Biochemist: The target is a DUF4926 domain-containing protein from Pseudomonas japonica: MFKEYDVVVAVNSLSDQVFPGCTGVVLLCLDSDHYEVEFVDGDGESLEVLTVSEAALELKEDSGQS

The starting antibody Fv, with heavy (HC) and light (LC) chains each numbered sequentially, is: VH: EVQLVESGAEVKKPGSSVKVSCKASGGIDFHHTFSWVRQAPGQGLEWMGGIILIIGMENYAQKFQGRVTITADRSTSTVYMELSGLRSEDTAVYYCARHEIIRGEPSKTLWGRGTLVTVSS VL: QSVLTQPPSASGTPGQRVTISCSGSSSNIGRYGVYWYQQLPGTAPKLLIYRNNNRQSGVPDRFSGSKSGTSASLAISGLRSEDEADYYCATSDGSSGTKVFGGGTKLTVL

Computed backbone of the complex, before any changes:
């Protein structure tokens, strides 16, 4: 279960620009299984904001708190 | 107005290191990312690497892997780029740039004025 | 050497439309958004176009960007003498998403 501002990694292809290994930041926890995530490129520029299920994500870094 | 203030020009010998600073006058927030881009005289732009504060990650161009280190000091609002093993082809203007993460929208990008590093024997 | 190929120069006369191409591959332009930068002599680069076809705030609408397959294009209509500058395309590359710049195009306004 992810928290706001957790750093996550896509484990599946989620769009034309978001592939496995793409890093994102959790912006909003929508429900127990769905999150709004902003994915970024290697320079930190926003690629997309997507609604993603927990199963498509892996925790990279715990935010600790908000 | 927020500005990126880079350290002054430097002249270095081959084999030495240089550490260029980039201070953000308005401070550094975890929403900021910083990148370093260099330009040799008469040449094009070359991305060296960046630091993504919200992710806690540094990313480097393969050409510079092992020679470049980018760090941030949030207490002094300063980002550093250190390049080791200097050669004459490293003579260039070194720019820092700051980006902001915005929910699906681009952030305003700021650029420093550039720091000339000259490597001569 | 850049993985993004631009013509080294381009030219036009005032009032004309000029295009600058940027050729890449499926690992960069075919996968990621393309950015365009303008660099006036003696100055830092300035972002013109982000994510293929979006103009940055303050950029005149005579600048436009487009992308098709693994190629991108910057178009400048109503060419003016102050448009004389170097122009760079940039995008992410590979699975790591590292940035690459094109080699640059020197635009001369005749």
């Amino acid at each position: 279960m992810f928290k706001e501002y957790d750093v996550v990694v896509a484990v599946n292809s989620l769009s034309d620009q978001v592939f496995p290994g793409c890093t994102g930041v959790v912006l909003l926890c929508l429900d127990s299984d769905h999150y709004e995530v902003e994915f970024v490129d290697g320079d930190g520029e926003s690629l997309e904001v997507l609604t993603v299920s927990e199963a498509a994500l892996e925790l990279k870094e715990d935010s600790g708190q908000s | 107005e927020v500005q990126l203030v880079e350290s002054g020009a430097e002249v270095k010998k081959p084999g030495s290191s240089v550490k260029v600073s980039c201070k953000a006058s308005g401070g550094i927030d975890f929403h900021h990312t910083f990148s370093w881009v260099r330009q040799a005289p008469g040449q094009g732009l070359e991305w060296m690497g960046g630091i993504i504060l919200i992710i806690g990650m540094e990313n480097y161009a393969q050409k510079f892997q092992g020679r470049v280190t980018i760090t941030a000091d949030r207490s002094t609002s300063t980002v550093y780029m250190e390049l080791s093993g200097l050669r004459s082809e490293d003579t260039a203007v070194y720019y820092c740039a700051r980006h902001e993460i915005i929910r699906g929208e681009p952030s305003k990008t700021l650029w420093g004025r550039g720091t000339l590093v000259t490597v001569s024997s | 050497q850049s993985v993004l190929t631009q013509p080294p120069s381009a030219s036009g006369t005032p009032g004309q439309r000029v295009t600058i191409s940027c050729s890449g591959s499926s690992s960069n332009i075919g996968r990621y958004g393309v950015y365009w930068y303008q660099q006036l002599p003696g100055t830092a680069p300035k972002l013109l176009i982000y994510r293929n076809n979006n103009r940055q705030s303050g950029v005149p609408d005579r600048f436009s960007g487009s992308k098709s397959g693994t190629s991108a294009s910057l178009a400048i209509s109503g060419l003016r003498s102050e448009d004389e500058a170097d122009y760079y395309c940039a995008t992410s590359d590979g699975s790591s998403g590292t940035k690459v710049f094109g080699g640059g195009t020197k635009l001369t306004v005749l």

Structural biologist: Every binding outcome here is judged from computed structures, and none is measured.

Biochemist: What does HC T33I do? This CDR-H1 threonine only grazes target D43 and G44.

Structural biologist: The variant is predicted to bind more weakly than the starting design, our first reference, and cannot be placed confidently. Isoleucine may be too bulky or too nonpolar beside that acidic loop.

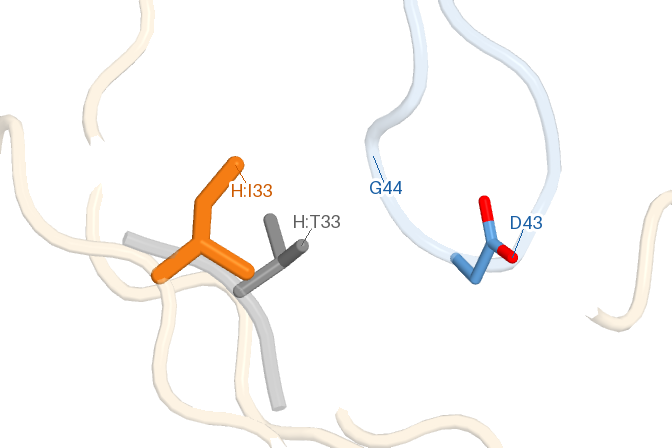
HC T33I beside target D43 and G44, with the old side chain gray, the new one orange and target residues blue. Throughout, dashed lines are the polar contacts of just the one model drawn; the description keeps to bonds found in a majority of the models.

Biochemist: And LC G33Q, in CDR-L1, where glycine brushes target Q17?

Structural biologist: Predicted affinity decreases, with no reliable binding arrangement. There may be little room for a side chain here.

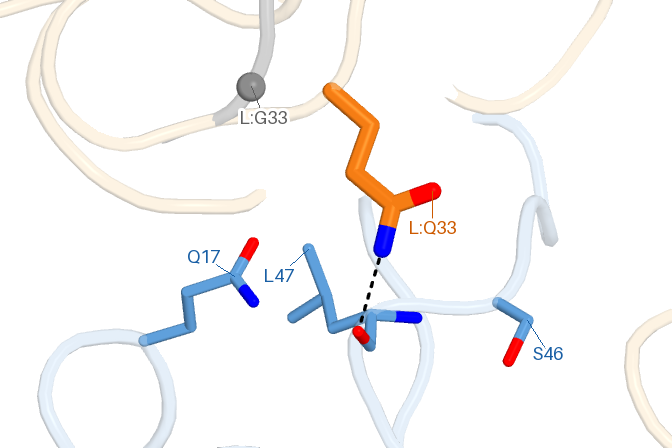
LC G33Q with target Q17, S46 and L47.

Biochemist: Take HC H31F with HC I102L. H31 in CDR-H1 has no steady target contact, and I102 in CDR-H3 skims target E38 and S46.

Structural biologist: The pair is predicted to improve binding and becomes the reference. F31 makes no steady contact either, but the backbones of HC L102, R103 and G104 now hydrogen-bond to target E38. CDR-H3 may sit more comfortably, though neither mutation can be credited alone.

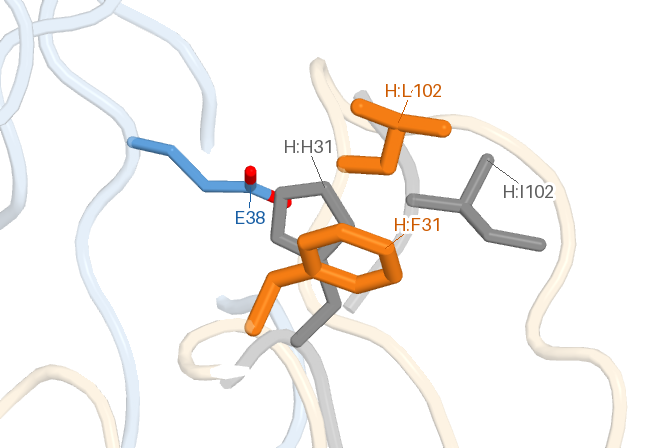
HC I102L and H31F with target E38.

Biochemist: LC Y32, in CDR-L1, rests against target L47. What happens with Y32K?

Structural biologist: It is predicted to bind worse. Lysine forms salt bridges with target D41 and D43, but the antibody shifts, and HC S35 and W47 lose their hydrogen bonds to D43. The new charge pairs apparently don't repay what is disrupted.

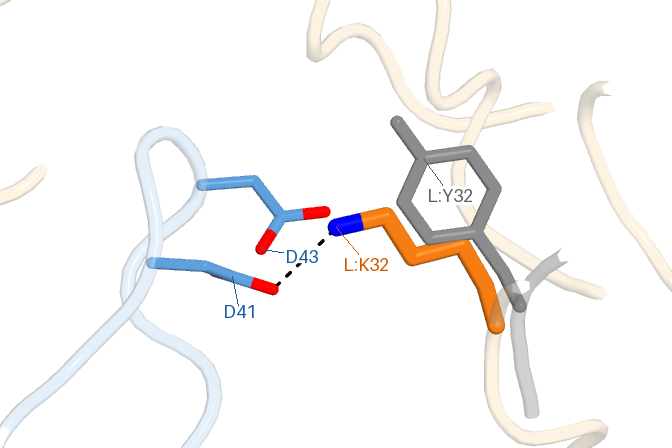
LC Y32K with target D41 and D43, the old binder laid onto the new pose.

Biochemist: How about HC F30Y, where the CDR-H1 ring lies against target Y5?

Structural biologist: That gives a predicted loss. Tyrosine leaves Y5 and only grazes target Q65, while HC R103 and G104 lose their backbone bonds to target E38. The added hydroxyl may suit this aromatic contact poorly.

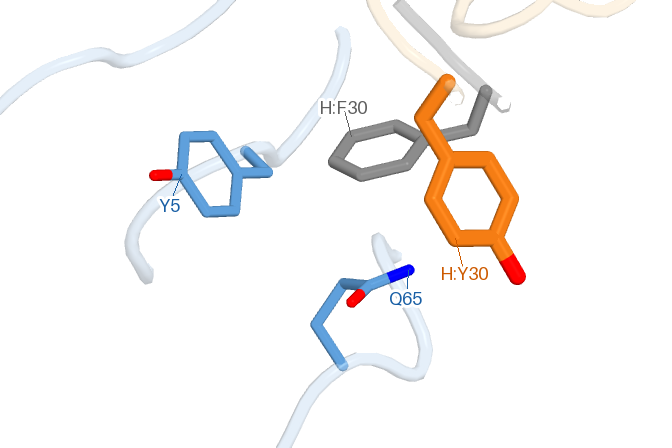
HC F30Y with target Y5 and Q65.

Biochemist: Suppose HC T33Y, beside target D43 and G44, is combined with LC Y32I, at the contact with target L47.

Structural biologist: Predicted affinity decreases sharply, and the placement is uncertain. Crowding at HC 33 would fit the isoleucine result too, but losing the LC tyrosine could also contribute.

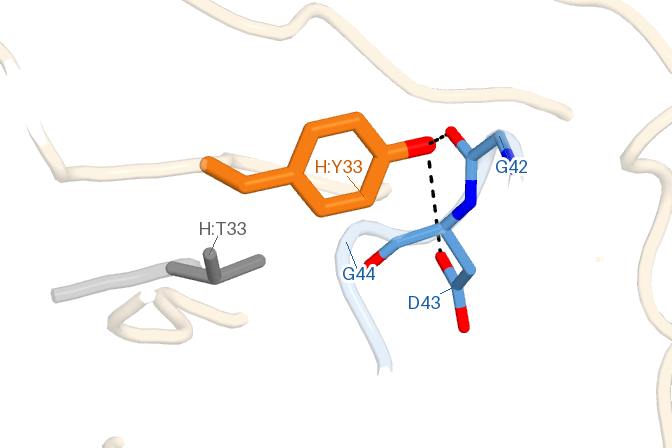
HC T33Y with target G42, D43 and G44.

Biochemist: Next come HC M57E and R103K. M57 in CDR-H2 brushes target K60, while R103 has a salt bridge to target E36 and a backbone bond to E38.

Structural biologist: Predicted binding is essentially unchanged, so the reference stays. E57 pairs with K60, and K103 keeps the backbone bond but lacks the E36 bridge. One salt bridge may simply offset the other.

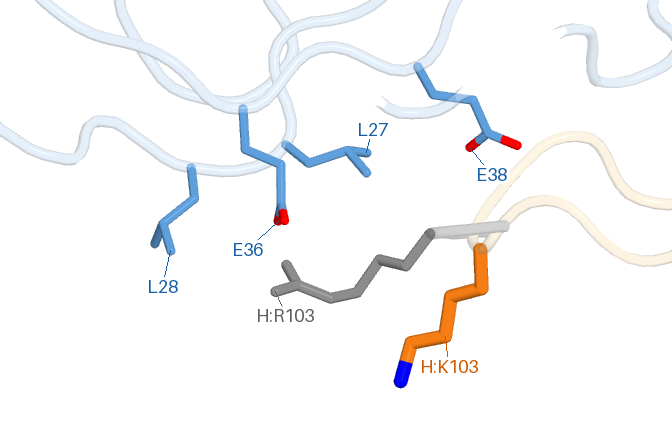
HC R103K with target L27, L28, E36 and E38.

Biochemist: What about HC N59Y with G104L? N59 in CDR-H2 lies against target G42 and hydrogen-bonds to its backbone, and G104 bonds to target E38.

Structural biologist: Together they are predicted to impair binding, leaving no dependable pose. Tyrosine may not reproduce asparagine's short polar contact, or leucine may hinder the CDR-H3 turn.

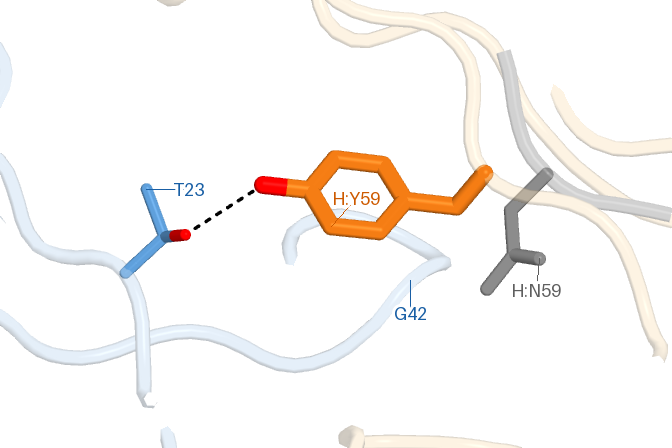
HC N59Y with target T23 and G42.

Biochemist: LC Y35 in CDR-L1 leans on target E45. How does Y35M fare?

Structural biologist: It is predicted to bind more weakly. Methionine hardly touches E45, probably because a flexible, nonpolar chain replaces neither the ring's broad surface nor its hydroxyl.

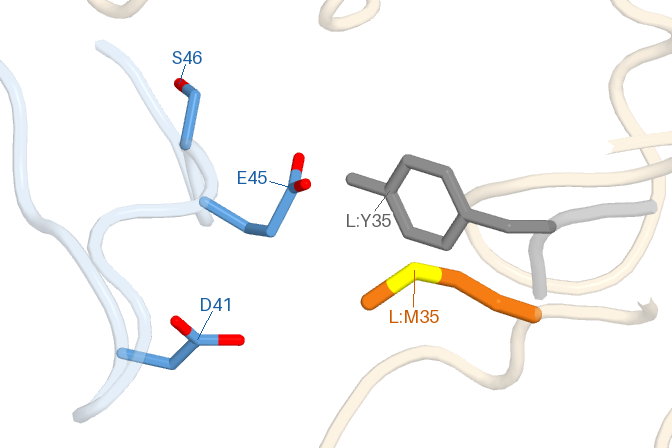
LC Y35M with target D41, E45 and S46.

Biochemist: Consider HC I52L, I54F and I101K together. In CDR-H2, I52 contacts target D43 and G44, and I54 contacts V25. In CDR-H3, I101 meets target V40.

Structural biologist: Predicted affinity decreases, without a trustworthy pose. Lysine seems a poor partner for valine, even with acids nearby, but either change in CDR-H2 shape could be responsible too.

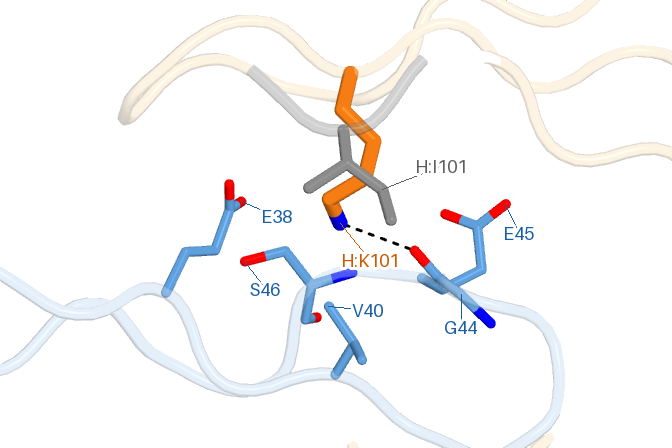
HC I101K with target E38, V40, G44, E45 and S46.

Biochemist: And LC K99S? This CDR-L3 lysine sits against target D43 and forms salt bridges with D43 and E45.

Structural biologist: It is predicted to bind about as well, and isn't kept. Serine still touches D43, but the bridges go, as do two CDR-H3 bonds to target E38. New packing by HC I54 on target Y5, and HC L102 on target Y5 and V25, may compensate.

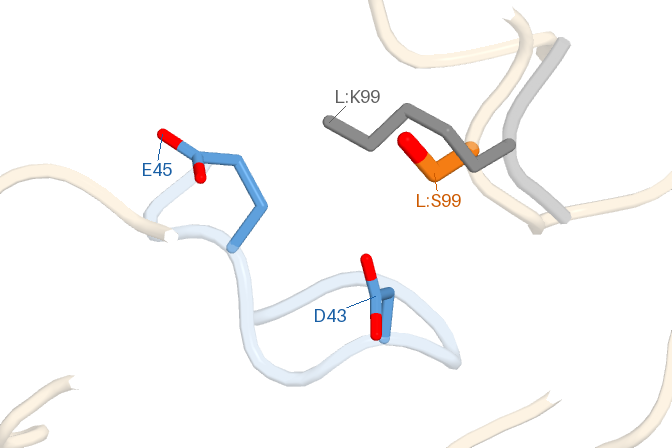
LC K99S with target D43 and E45.

Biochemist: What if LC K99L, at that same lysine, comes with LC G33A, near target Q17, and HC S35T, whose CDR-H1 serine hydrogen-bonds to target D43?

Structural biologist: The result is a large predicted loss, with no confident placement. Since serine is tolerated at LC 99, losing the charge alone seems an insufficient explanation. Nonpolar bulk beside the acids, or crowding at either small residue, could matter.

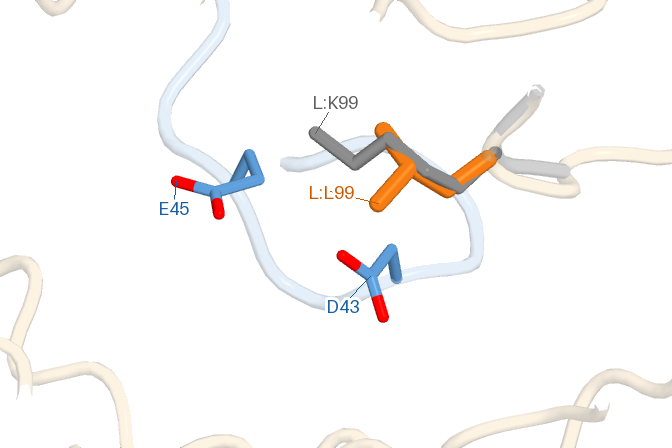
LC K99L with target D43 and E45, the variant laid onto the earlier design's pose.

Biochemist: What does HC G104P do, given the glycine's backbone bond to target E38?

Structural biologist: It is predicted to impair binding, and the pose is unreliable. Proline has no backbone NH to donate and restricts the loop. Together with the variant containing G104L, this suggests that glycine's small size or flexibility matters.

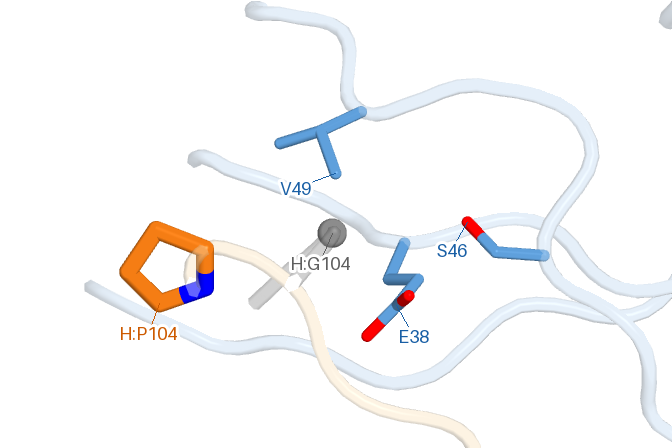
HC G104P with target E38, S46 and V49, the variant laid onto the earlier design's pose.

Biochemist: Now take HC I52T with L102E. I52 lies over target D43 and G44, and the L102 backbone bonds to target E38.

Structural biologist: This variant is predicted to bind far worse and has no convincing pose. Glutamate could be repelled by E38, while threonine offers less packing surface. Their effects can't be separated.

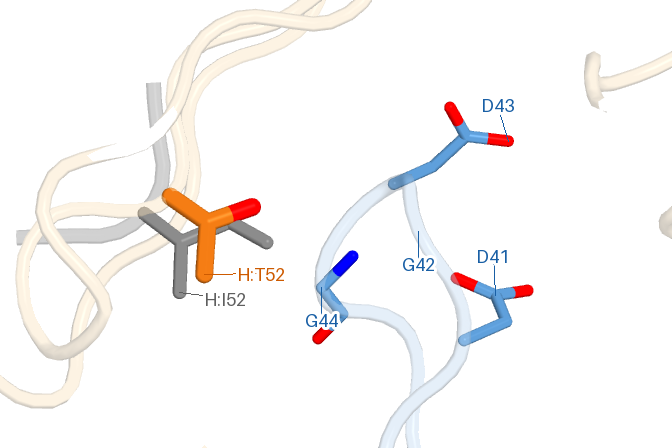
HC I52T with target D41, G42, D43 and G44.

Biochemist: LC S92 in CDR-L3 touches and hydrogen-bonds to target D41. What about S92T?

Structural biologist: Predicted affinity increases, making this the reference. Threonine keeps both D41 contacts, and its methyl may fill space. HC I54 gains packing on target Y5, and HC L102 on target Y5 and V25. HC L102 and R103 lose their backbone bonds to target E38, and HC H99 its packing on target E45, so those contacts appear dispensable.

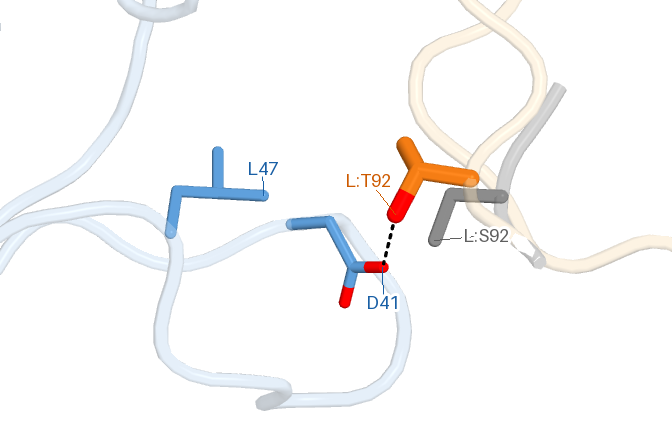
LC S92T with target D41 and L47.

Biochemist: How do HC G56R, HC M57E and LC G97L fare together? G56 in CDR-H2 has no steady contact, M57 grazes target T23 and K60, and G97 in CDR-L3 has a backbone-to-backbone hydrogen bond with target G42.

Structural biologist: They are predicted to bind more tightly, and all three enter the reference. R56 forms a salt bridge with target E61, and E57 with K60. L97 keeps the G42 bond and adds packing against target D41. LC R31 gains a backbone bond to target Q17, while LC R51 loses its bridge to target E45. Matching the adjacent opposite charges plausibly helps, though no mutation is isolated.

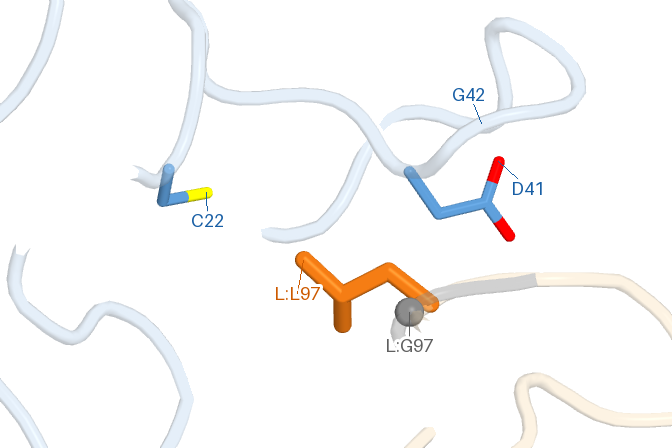
LC G97L with target C22, D41 and G42.

Biochemist: And HC S35D, at the serine that hydrogen-bonds to target D43?

Structural biologist: Predicted affinity decreases steeply, with no confident pose. Replacing a hydrogen-bond donor with a carboxylate probably sets two negative charges against each other.

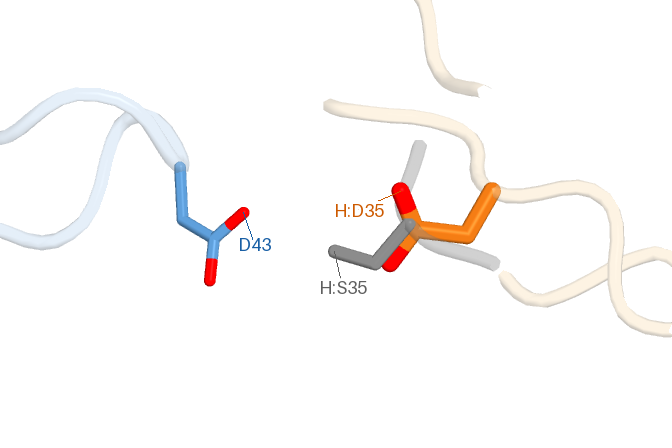
HC S35D with target D43.

Biochemist: Which design is best overall?

Structural biologist: The one carrying HC H31F, G56R, M57E and I102L with LC S92T and G97L. It is predicted to bind far better than the start, with a confidently modelled interface: VH: EVQLVESGAEVKKPGSSVKVSCKASGGIDFFHTFSWVRQAPGQGLEWMGGIILIIREENYAQKFQGRVTITADRSTSTVYMELSGLRSEDTAVYYCARHEILRGEPSKTLWGRGTLVTVSS VL: QSVLTQPPSASGTPGQRVTISCSGSSSNIGRYGVYWYQQLPGTAPKLLIYRNNNRQSGVPDRFSGSKSGTSASLAISGLRSEDEADYYCATTDGSSLTKVFGGGTKLTVL

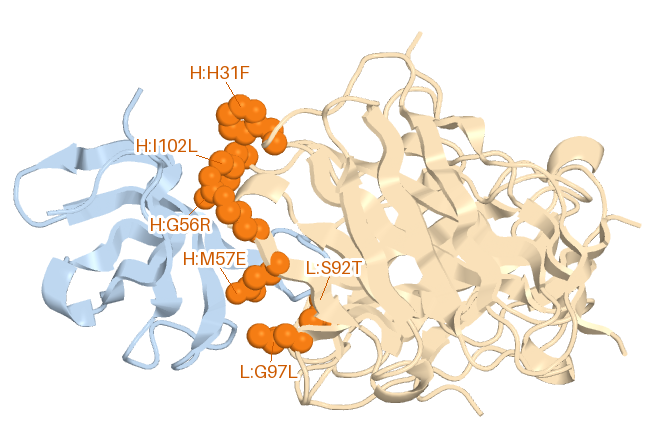
The final complex, with the target pale blue, the binder pale orange and side chains differing from the start as orange spheres.

Biochemist: So what does this target want from a binder?

Structural biologist: The predictions favor hydrogen-bond donors and positive charges around the target's acidic stretch from D41 to E45. HC S35 and W47 bond to D43, LC T92 to D41, and HC S107 and LC Y35 to E45. HC K108 and LC K99 add salt bridges, although the latter is replaceable by serine. HC N59 and LC L97 hold the target's G42 backbone, and HC I52 covers D43 and G44.

They also favor nonpolar side chains over target Y5, V7, V25, L27 and V40, supplied by HC F31, I54, I55, I101 and L102, with phenylalanine retained at HC 30. At the edges, HC R56 and E57 complement target E61 and K60, while LC Y32 packs against target Q17 and L47.

The predictions argue against an acid facing target D43, extra bulk at HC 33 or LC 33, and replacing HC G104 or the tyrosines at LC 32 and 35. Extra salt bridges appear worthwhile only when the surrounding fit survives.